Fitting an antibody to an AsnC/Lrp ligand binding domain

How can an antibody cover exposed hydrophobic side chains while also satisfying the charges and backbone groups that lie among them? That is the problem posed by this site, a patchwork of strands, loops and helix on a transcription regulator AsnC/Lrp ligand binding domain-containing protein.

The target sequence is: MQNAVILINTEKGQVKPVAERLADVEGISEVFSTCGRYDLVAIARTRDFESLAELVTGRLNDVEGIADTETLNAMQVHSRHDLETMFSLGW

The starting antibody Fv, with its heavy-chain and light-chain variable domains, is: VH: QVQLVQSGAEVKKPGSSVKVSCKASGDTLDYYITSWVRQAPGQGLEWMGGILLMLDAANYAPKFQDTVTITADKSTNTVYMEMRSLRSEDTAVYYCASVKLFYDPDTFEQPWGQGTLVTVSS VL: QSALTQPASVSGSPGQSITISCTGTSSNIGARDNVSWYQQHPGKAPKLMIFDVSNRPSGVSNRFSGSKSGNTASLTISGLQVEDEADYYCSSWDSSLVARVFGGGTKLTVL

Predicted structure:
Amino acid sequence: MQNAVILINTEKGQVKPVAERLADVEGISEVFSTCGRYDLVAIARTRDFESLAELVTGRLNDVEGIADTETLNAMQVHSRHDLETMFSLGW
Amino acid sequence: QVQLVQSGAEVKKPGSSVKVSCKASGDTLDYYITSWVRQAPGQGLEWMGGILLMLDAANYAPKFQDTVTITADKSTNTVYMEMRSLRSEDTAVYYCASVKLFYDPDTFEQPWGQGTLVTVSS
Amino acid sequence: QSALTQPASVSGSPGQSITISCTGTSSNIGARDNVSWYQQHPGKAPKLMIFDVSNRPSGVSNRFSGSKSGNTASLTISGLQVEDEADYYCSSWDSSLVARVFGGGTKLTVL
């Protein structure tokens, strides 16, 4: 089982539509809206890393209204950027 | 509201280990980033590291990389900080603090534990 | 010795505005908009007053404001009150250390 946090910014006026589309994507277990540095936070839970990669690079790319994403996952040694993103949120 | 309660003060000898707990109530810490910050008597704040619970992803400041381990027990909603090979300069108050991954600025809070005094002396 | 430099002390009178500076480098304050400020009264845990340079958490008075320019961040307290007397710490992520760093602290005295 692979867990990931996907941080999402949407195009203007698209927060609710993107949240609804994300909720229907296989592998996305939860979607939260926020007014902080990101518009949405999605929780991904997939069988393995390959399935997570397909979700992030394939199925999420098909979701209309997404402007930008950052993906944080449990499987890998995290880059400097990932650690900065992770441990600077709300600090 | 999330409240963080830490374990009690400890007196340790040099070379030993200490494990401080940080138990949350009011919400699960699963979607929280929990950090440990220490403060030696009369000194400033020093970030030691933190953990994002749902990813079991921990990061440490370089100074603490070899001596500190941060873990969590989701079933008891508790985060732990273990420090090994204690020295007298590790005498400090150790704080835990948490933030929820998805809050907006208007409702954002950062709860802190009450602090745990660890005294290291021979 | 601290990665971020703050003045050791600042003072002001009730009703005045004061500013506390925090100077870092291009690897921390200068790199990103990740600066926070903490207030600490004696014997108490720190309290987050400002995050992401200028954002206030819930329950923090709008008398507290934050900004940065280049490698220097600033905390401004307007309408100074006696209860604002405390130690203040700035903090930033440091890309070089891959860790969070704090300033050495500033003691604010309200006269």

Residues are numbered sequentially along each chain shown. Every structure and effect on binding here is a computational judgement of a modelled interface, not a measurement. Each candidate is made from, and compared with, the best design so far, called the incumbent.

Would one expect the heavy-chain A57F candidate to bind the target less well than the incumbent? Yes, weaker binding is predicted. Heavy-chain Ala57, in CDR-H2, rests against target Met86, and with phenylalanine there the complex cannot be modelled reliably. A plausible inference is that the space suits a methyl group but not a ring. The starting design remains the incumbent.

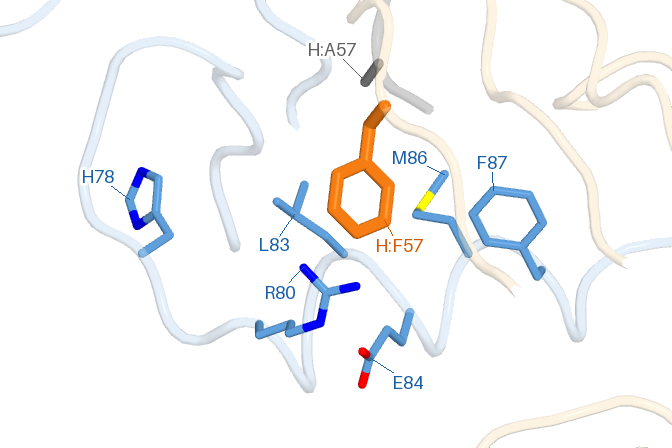
Heavy-chain A57F is shown near target Leu83, Met86 and Phe87, with the old side chain gray, the new one orange and target residues blue. Each close-up shows one of several predicted models, with close polar atoms joined by dashes; some don't hold up in repeat predictions, and the text doesn't count them.

What does heavy-chain L55N do to complex formation? Complex formation is predicted to be disfavoured. Heavy-chain Leu55, in CDR-H2, lies across target Asn3, Ala4, Val5, Leu72 and Asn73, whereas the asparagine candidate has no dependable placement. Asparagine is roughly leucine's shape, but its amide is costly to take out of water, which probably makes it a poor cover for this patch.

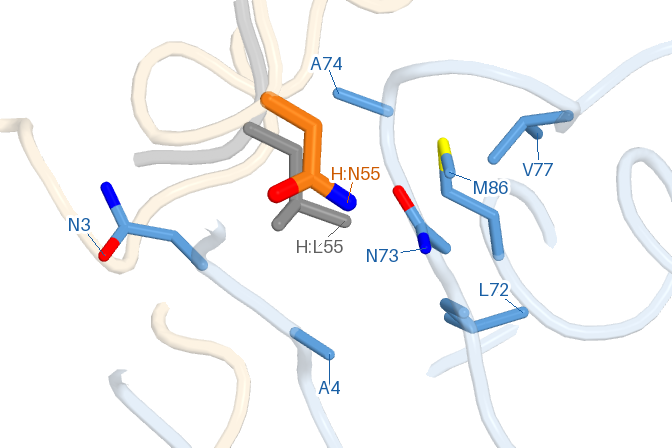
Heavy-chain L55N is shown with target Asn3, Ala4, Leu72 and Asn73.

Does heavy-chain Y31G weaken or strengthen the antibody's grip? It is predicted to weaken it greatly. Heavy-chain Tyr31, in CDR-H1, hydrogen bonds to target Glu30 and Arg45 and leans on Ile43, serving polar and nonpolar neighbours at once. Glycine has no side chain for either job and may also loosen the loop, though the resulting structure is too uncertain to confirm this.

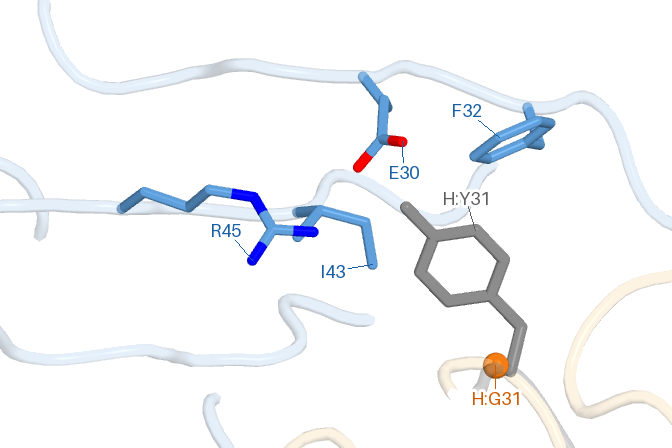
Heavy-chain Y31G is shown with target Glu30, Phe32, Ile43 and Arg45.

Does the heavy-chain Y103L candidate gain or lose affinity compared with the incumbent? It is predicted to lose affinity. Heavy-chain Tyr103, in CDR-H3, hydrogen bonds through its backbone to target Thr34. Leucine instead pairs its backbone with that of target Cys35 and touches Gly90. The light chain gains contacts with target Glu84 and Ser88, but heavy-chain Leu55 leaves target Ala4 and light-chain Phe51 leaves target Gly90. This mixed exchange does not clearly explain the loss.

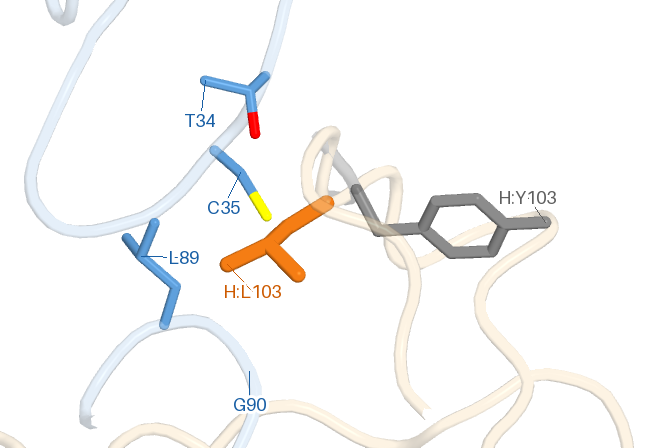
Heavy-chain Y103L is shown with target Thr34, Cys35, Leu89 and Gly90.

Can you tell whether heavy-chain L55H costs or adds affinity? A large loss is predicted. Where heavy-chain Leu55 covers the patch around target Val5 and Leu72, histidine yields no trustworthy arrangement. Its flat, polar ring departs from leucine in both shape and chemistry, which may be why it fares even worse than asparagine.

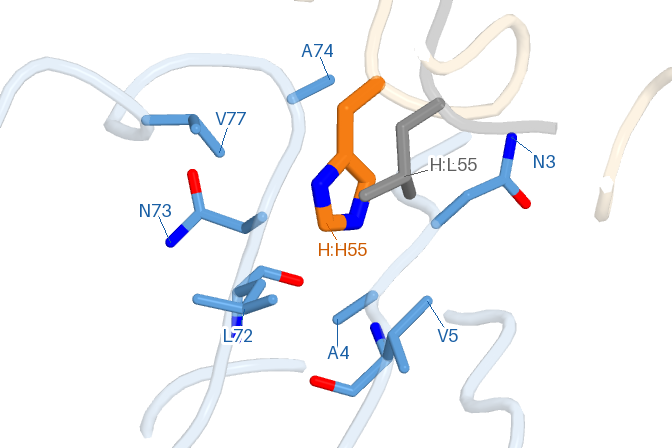
Heavy-chain L55H is shown with target Asn3, Val5, Leu72 and Asn73.

Would one expect the light-chain D52G candidate to bind less well than the incumbent? Yes, weaker binding is expected. Light-chain Asp52, in CDR-L2, only grazes target Arg37, Ser88 and Trp91, and the glycine candidate cannot be placed with confidence. Such faint contacts explain little, but the negative charge may attract target Arg37 even without close packing.

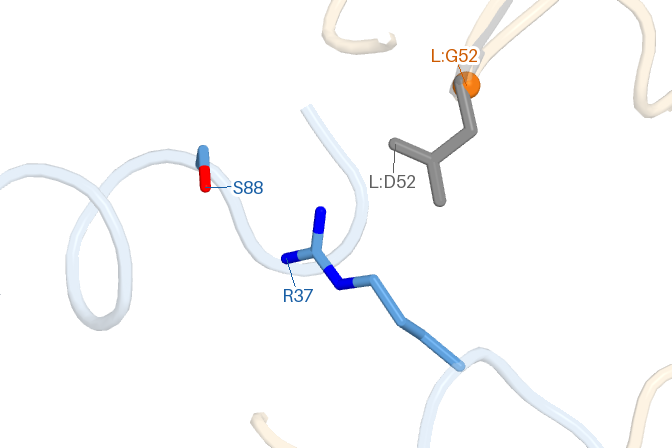
Light-chain D52G, laid onto the earlier design's pose, is shown with target Arg37 and Ser88.

What outcome would you predict for complex formation with heavy-chain G50S? It is predicted to be essentially unaffected. Heavy-chain Gly50, in CDR-H2, scarcely reaches target Phe87. Serine settles against that ring, and heavy-chain Tyr103 gains a hydrogen bond to the backbone of target Cys35. There seems to be room for a side chain, although a small polar one brings no clear benefit, and the change is not kept.

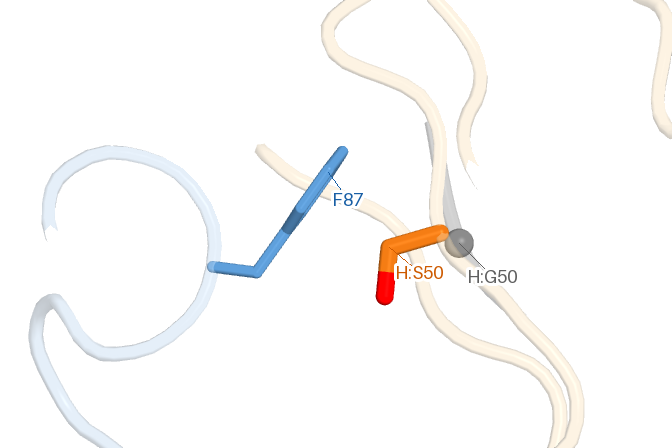
Heavy-chain G50S is shown with target Phe87.

Is the grip weakened or strengthened by heavy-chain L55F? The computed grip is weaker. Phenylalanine keeps all of leucine's partners, target Asn3, Ala4, Val5, Leu72 and Asn73, and adds Ala74, so the contacts alone do not account for the result. Taken with asparagine and histidine, it suggests that the patch prefers leucine's branched aliphatic shape, and that touching more residues need not mean fitting better.

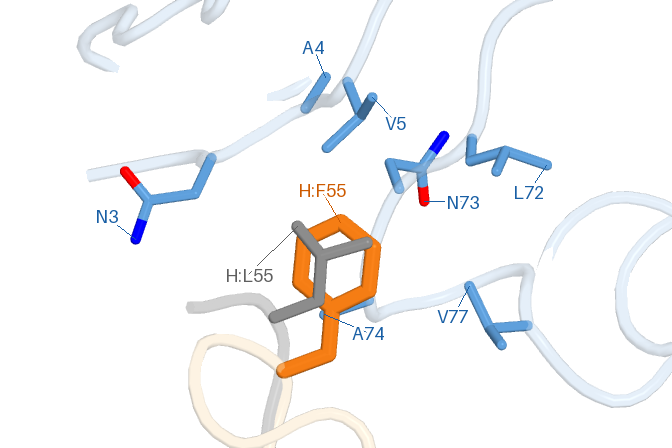
Heavy-chain L55F is shown with target Asn3, Val5, Leu72 and Ala74.

Compared with the incumbent, does the heavy-chain Y31N candidate gain or lose affinity? It loses a great deal of predicted affinity, and its position on the target is unresolved. Asparagine can form hydrogen bonds, but it is probably too short to reach target Glu30 and Arg45 as tyrosine does, and it has no ring to lay against target Ile43.

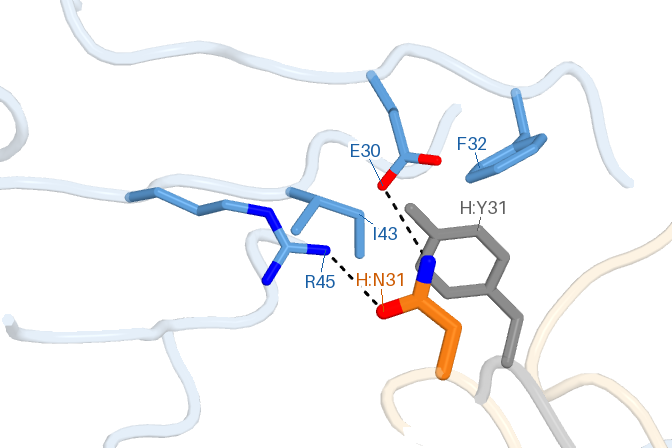
Heavy-chain Y31N is shown with target Glu30, Phe32, Ile43 and Arg45.

Could you say whether affinity falls or rises with heavy-chain F102L? It is predicted to fall steeply. Heavy-chain Phe102, in CDR-H3, presses against target Phe32 and Val41 on the strands, and no convincing complex emerges with leucine. Hydrophobic character alone appears insufficient here, with the reach and flat face of an aromatic ring likely to matter.

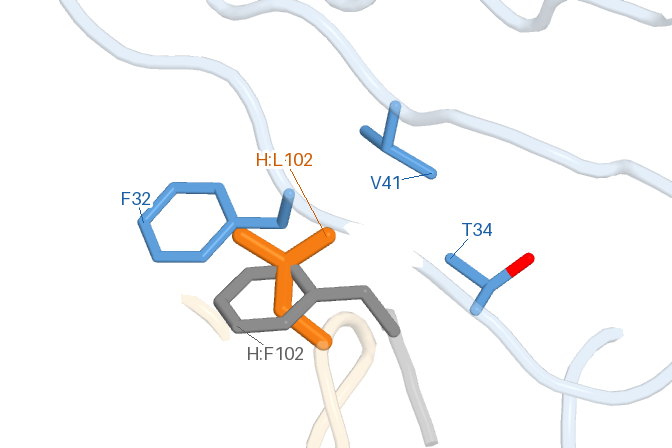
Heavy-chain F102L is shown with target Phe32, Thr34 and Val41.

Should the heavy-chain N59L candidate be expected to bind less well than the incumbent? Yes, weaker binding is predicted. Heavy-chain Asn59, in CDR-H2, sits against Leu83 and Phe87 of the target helix. Those nonpolar neighbours would seem to welcome leucine, yet the candidate has no reliable bound structure, and the starting contacts do not explain why. The amide may be useful for polar groups in the adjoining target loop.

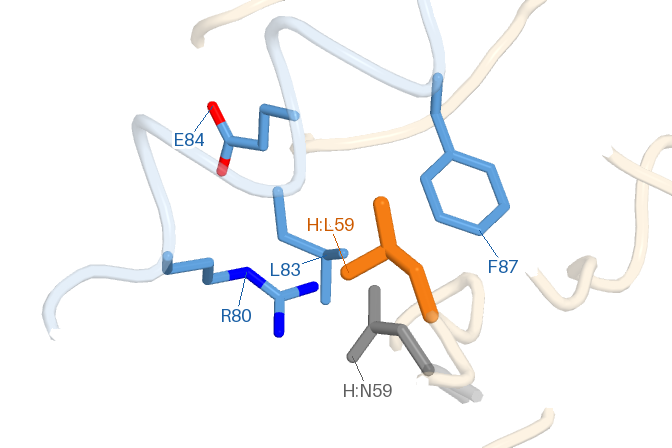
Heavy-chain N59L is shown with target Arg80, Leu83, Glu84 and Phe87.

How does complex formation respond to light-chain D52S? It is predicted to be disfavoured. Aspartate lies at the margin of target Arg37, Ser88 and Trp91, and with serine the binding geometry is uncertain. Serine retains polarity but, like glycine, removes the charge, which supports the inference that a carboxylate near target Arg37 is useful.

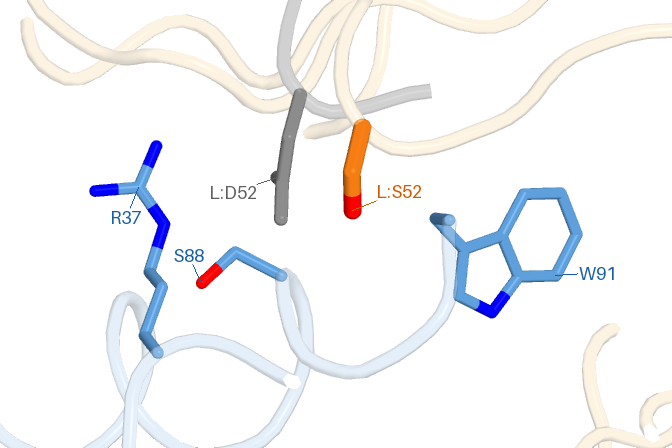
Light-chain D52S is shown with target Arg37, Ser88 and Trp91.

Does heavy-chain Y31S loosen or tighten the hold on the target? It loosens the modelled hold. Serine only brushes target Glu30 and Arg45, giving up tyrosine's hydrogen bonds and its contact with Ile43, and packing against target Ala4, Ser88 and Gly90 is lost elsewhere. In return, heavy-chain Asp30 forms a salt bridge with target Arg45, heavy-chain Lys100 meets target Phe32, and the heavy-chain Met54 backbone bonds to target Asn3. This compensation may be why serine does less harm than glycine or asparagine.

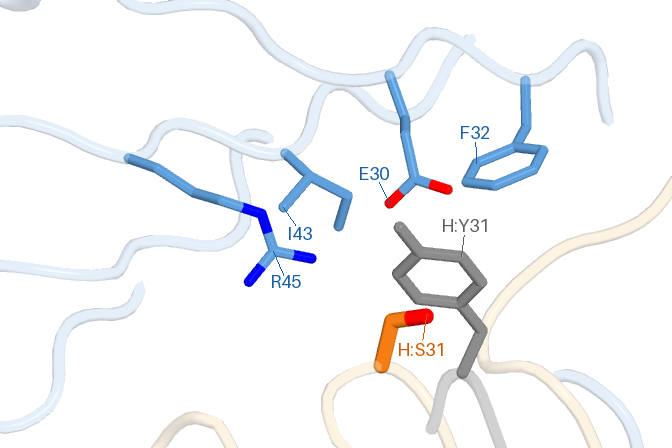
Heavy-chain Y31S is shown with target Glu30, Phe32, Ile43 and Arg45.

Is affinity gained or lost in the heavy-chain L101K candidate? The prediction is a large loss. Heavy-chain Leu101, in CDR-H3, makes a nonpolar contact with target Val5, while the lysine candidate finds no well-defined position. Burying a positive charge against a hydrophobic strand residue is the likely penalty.

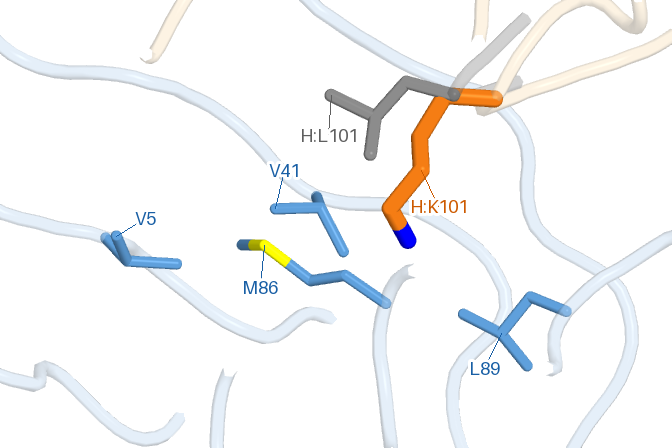
Heavy-chain L101K is shown with target Val5, Val41, Met86 and Leu89.

Can you tell whether the light-chain V98A candidate loses or gains affinity? It is predicted to gain affinity, and it becomes the incumbent. Light-chain Val98, in CDR-L3, contacts target Arg80 and Leu83, while alanine keeps only Arg80. Hydrogen bonds appear from heavy-chain Asn59 to target His78, from heavy-chain Tyr103 to the target Cys35 backbone, and from the light-chain Asp33 backbone to target Arg37. Light-chain Asn34 loses its bond to the target Ser88 backbone. The smaller side chain may let the antibody seat itself better against the helix.

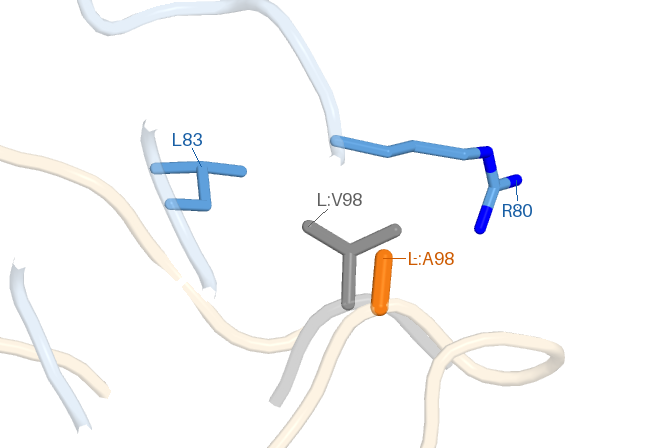
Light-chain V98A is shown with target Arg80 and Leu83.

Is the light-chain R32Y candidate expected to bind less well than this incumbent? Yes, much weaker binding is predicted. Light-chain Arg32, in CDR-L1, forms a salt bridge with target Glu84, whereas tyrosine makes no lasting contact. Target Arg37 also loses its hydrogen bond with light-chain Asp33 and the salt bridge it has with light-chain Asp52 in the incumbent, and light-chain Phe51 leaves target Trp91. The charge pair appears to anchor this side of the interface, and arginine stays.

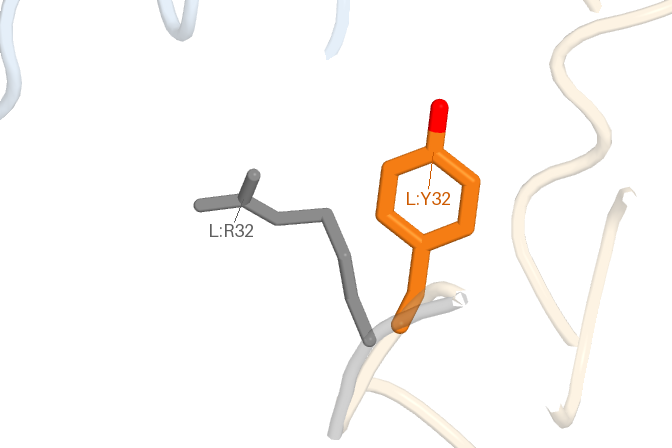
Light-chain R32Y is shown with the old binder laid onto the new pose.

What would you predict for complex formation with heavy-chain G50I? It is predicted to be favoured, and the change joins light-chain V98A in a new incumbent. Glycine hardly meets target Met86 and Phe87, but isoleucine nestles against both and against Trp91. Heavy-chain Trp47 gains contact with target Trp91, heavy-chain Ile33 trades target Phe87 for Leu89, and heavy-chain Leu52 leaves target Met86. Heavy-chain Tyr31 picks up target Phe32 while losing its bond to Arg45. Since serine makes little difference here, the benefit probably comes from filling a hydrophobic gap with enough nonpolar bulk.

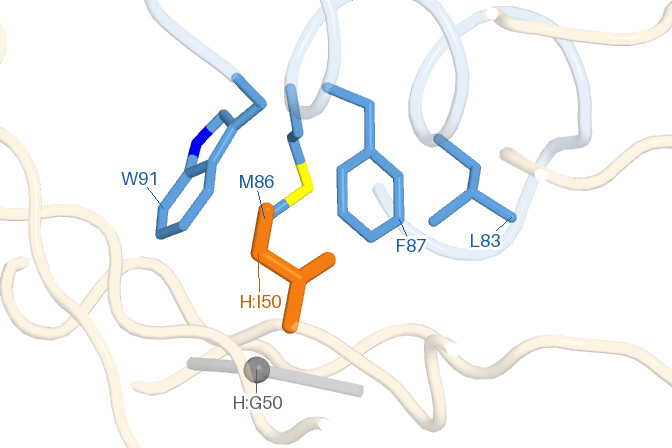
Heavy-chain G50I is shown with target Leu83, Met86, Phe87 and Trp91.

Does light-chain N34E weaken or strengthen the grip? It is predicted to weaken it severely, so the incumbent stands. Light-chain Asn34, in CDR-L1, only skims target Arg37 and Trp91. Glutamate finds no stable partner and the antibody shifts, parting heavy-chain Trp47 and Ile50 from target Trp91 and heavy-chain Leu52 from target Val5. The local contacts do not explain so large an effect, though a longer, charged side chain may be hard to accommodate here even with an arginine nearby.

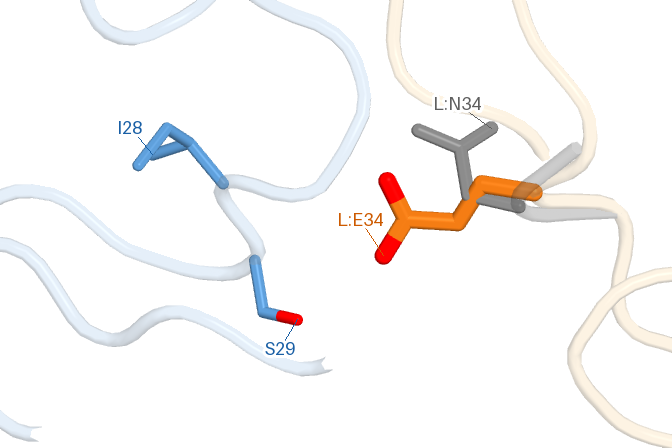
Light-chain N34E is shown with target Ile28 and Ser29, the old binder being laid onto the new pose.

The best design overall carries light-chain V98A + heavy-chain G50I. It is predicted to bind far better than the starting design, and its interface is modelled with confidence.

Its sequence is: VH: QVQLVQSGAEVKKPGSSVKVSCKASGDTLDYYITSWVRQAPGQGLEWMGIILLMLDAANYAPKFQDTVTITADKSTNTVYMEMRSLRSEDTAVYYCASVKLFYDPDTFEQPWGQGTLVTVSS VL: QSALTQPASVSGSPGQSITISCTGTSSNIGARDNVSWYQQHPGKAPKLMIFDVSNRPSGVSNRFSGSKSGNTASLTISGLQVEDEADYYCSSWDSSLAARVFGGGTKLTVL

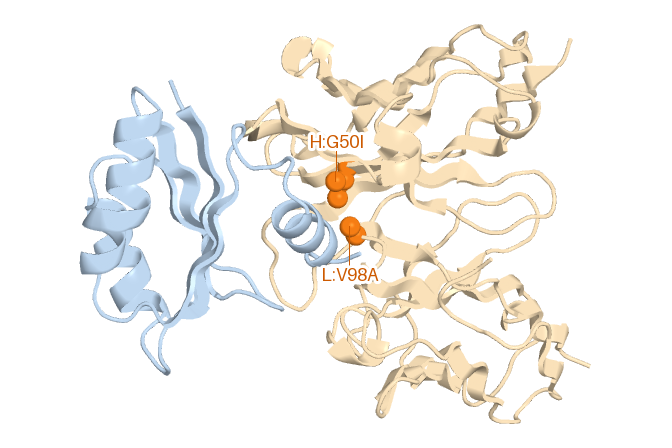
The whole final complex is shown with the target pale blue, the binder pale orange, and the side chains from light-chain V98A + heavy-chain G50I as orange spheres.

What, then, does this target want from a binder? On its strands, the predictions favour closely matched side chains: tyrosine at heavy-chain 31 to bond with target Glu30 and cover Phe32 and Ile43, an aromatic ring at heavy-chain 102 against target Phe32, and leucines at heavy-chain 55 and 101 around target Val5. Tyrosine is also preferred to leucine at heavy-chain 103, beside target Thr34 and Cys35.

Around the helix and the tail that follows it, the predictions favour a branched hydrophobic residue at heavy-chain 50 against target Met86, Phe87 and Trp91, small residues at heavy-chain 57 and light-chain 98, and asparagine at heavy-chain 59, which in the final model bonds to the backbone of target Val77 and Ser79. Charges are best kept paired, light-chain Arg32 with target Glu84 and light-chain Asp52 with target Arg37. The predictions disfavour breaking those pairs, shrinking the aromatic anchors, replacing the leucines at heavy-chain 55 and 101 with polar or charged residues, putting a ring at heavy-chain 55 or 57, and placing glutamate at light-chain 34.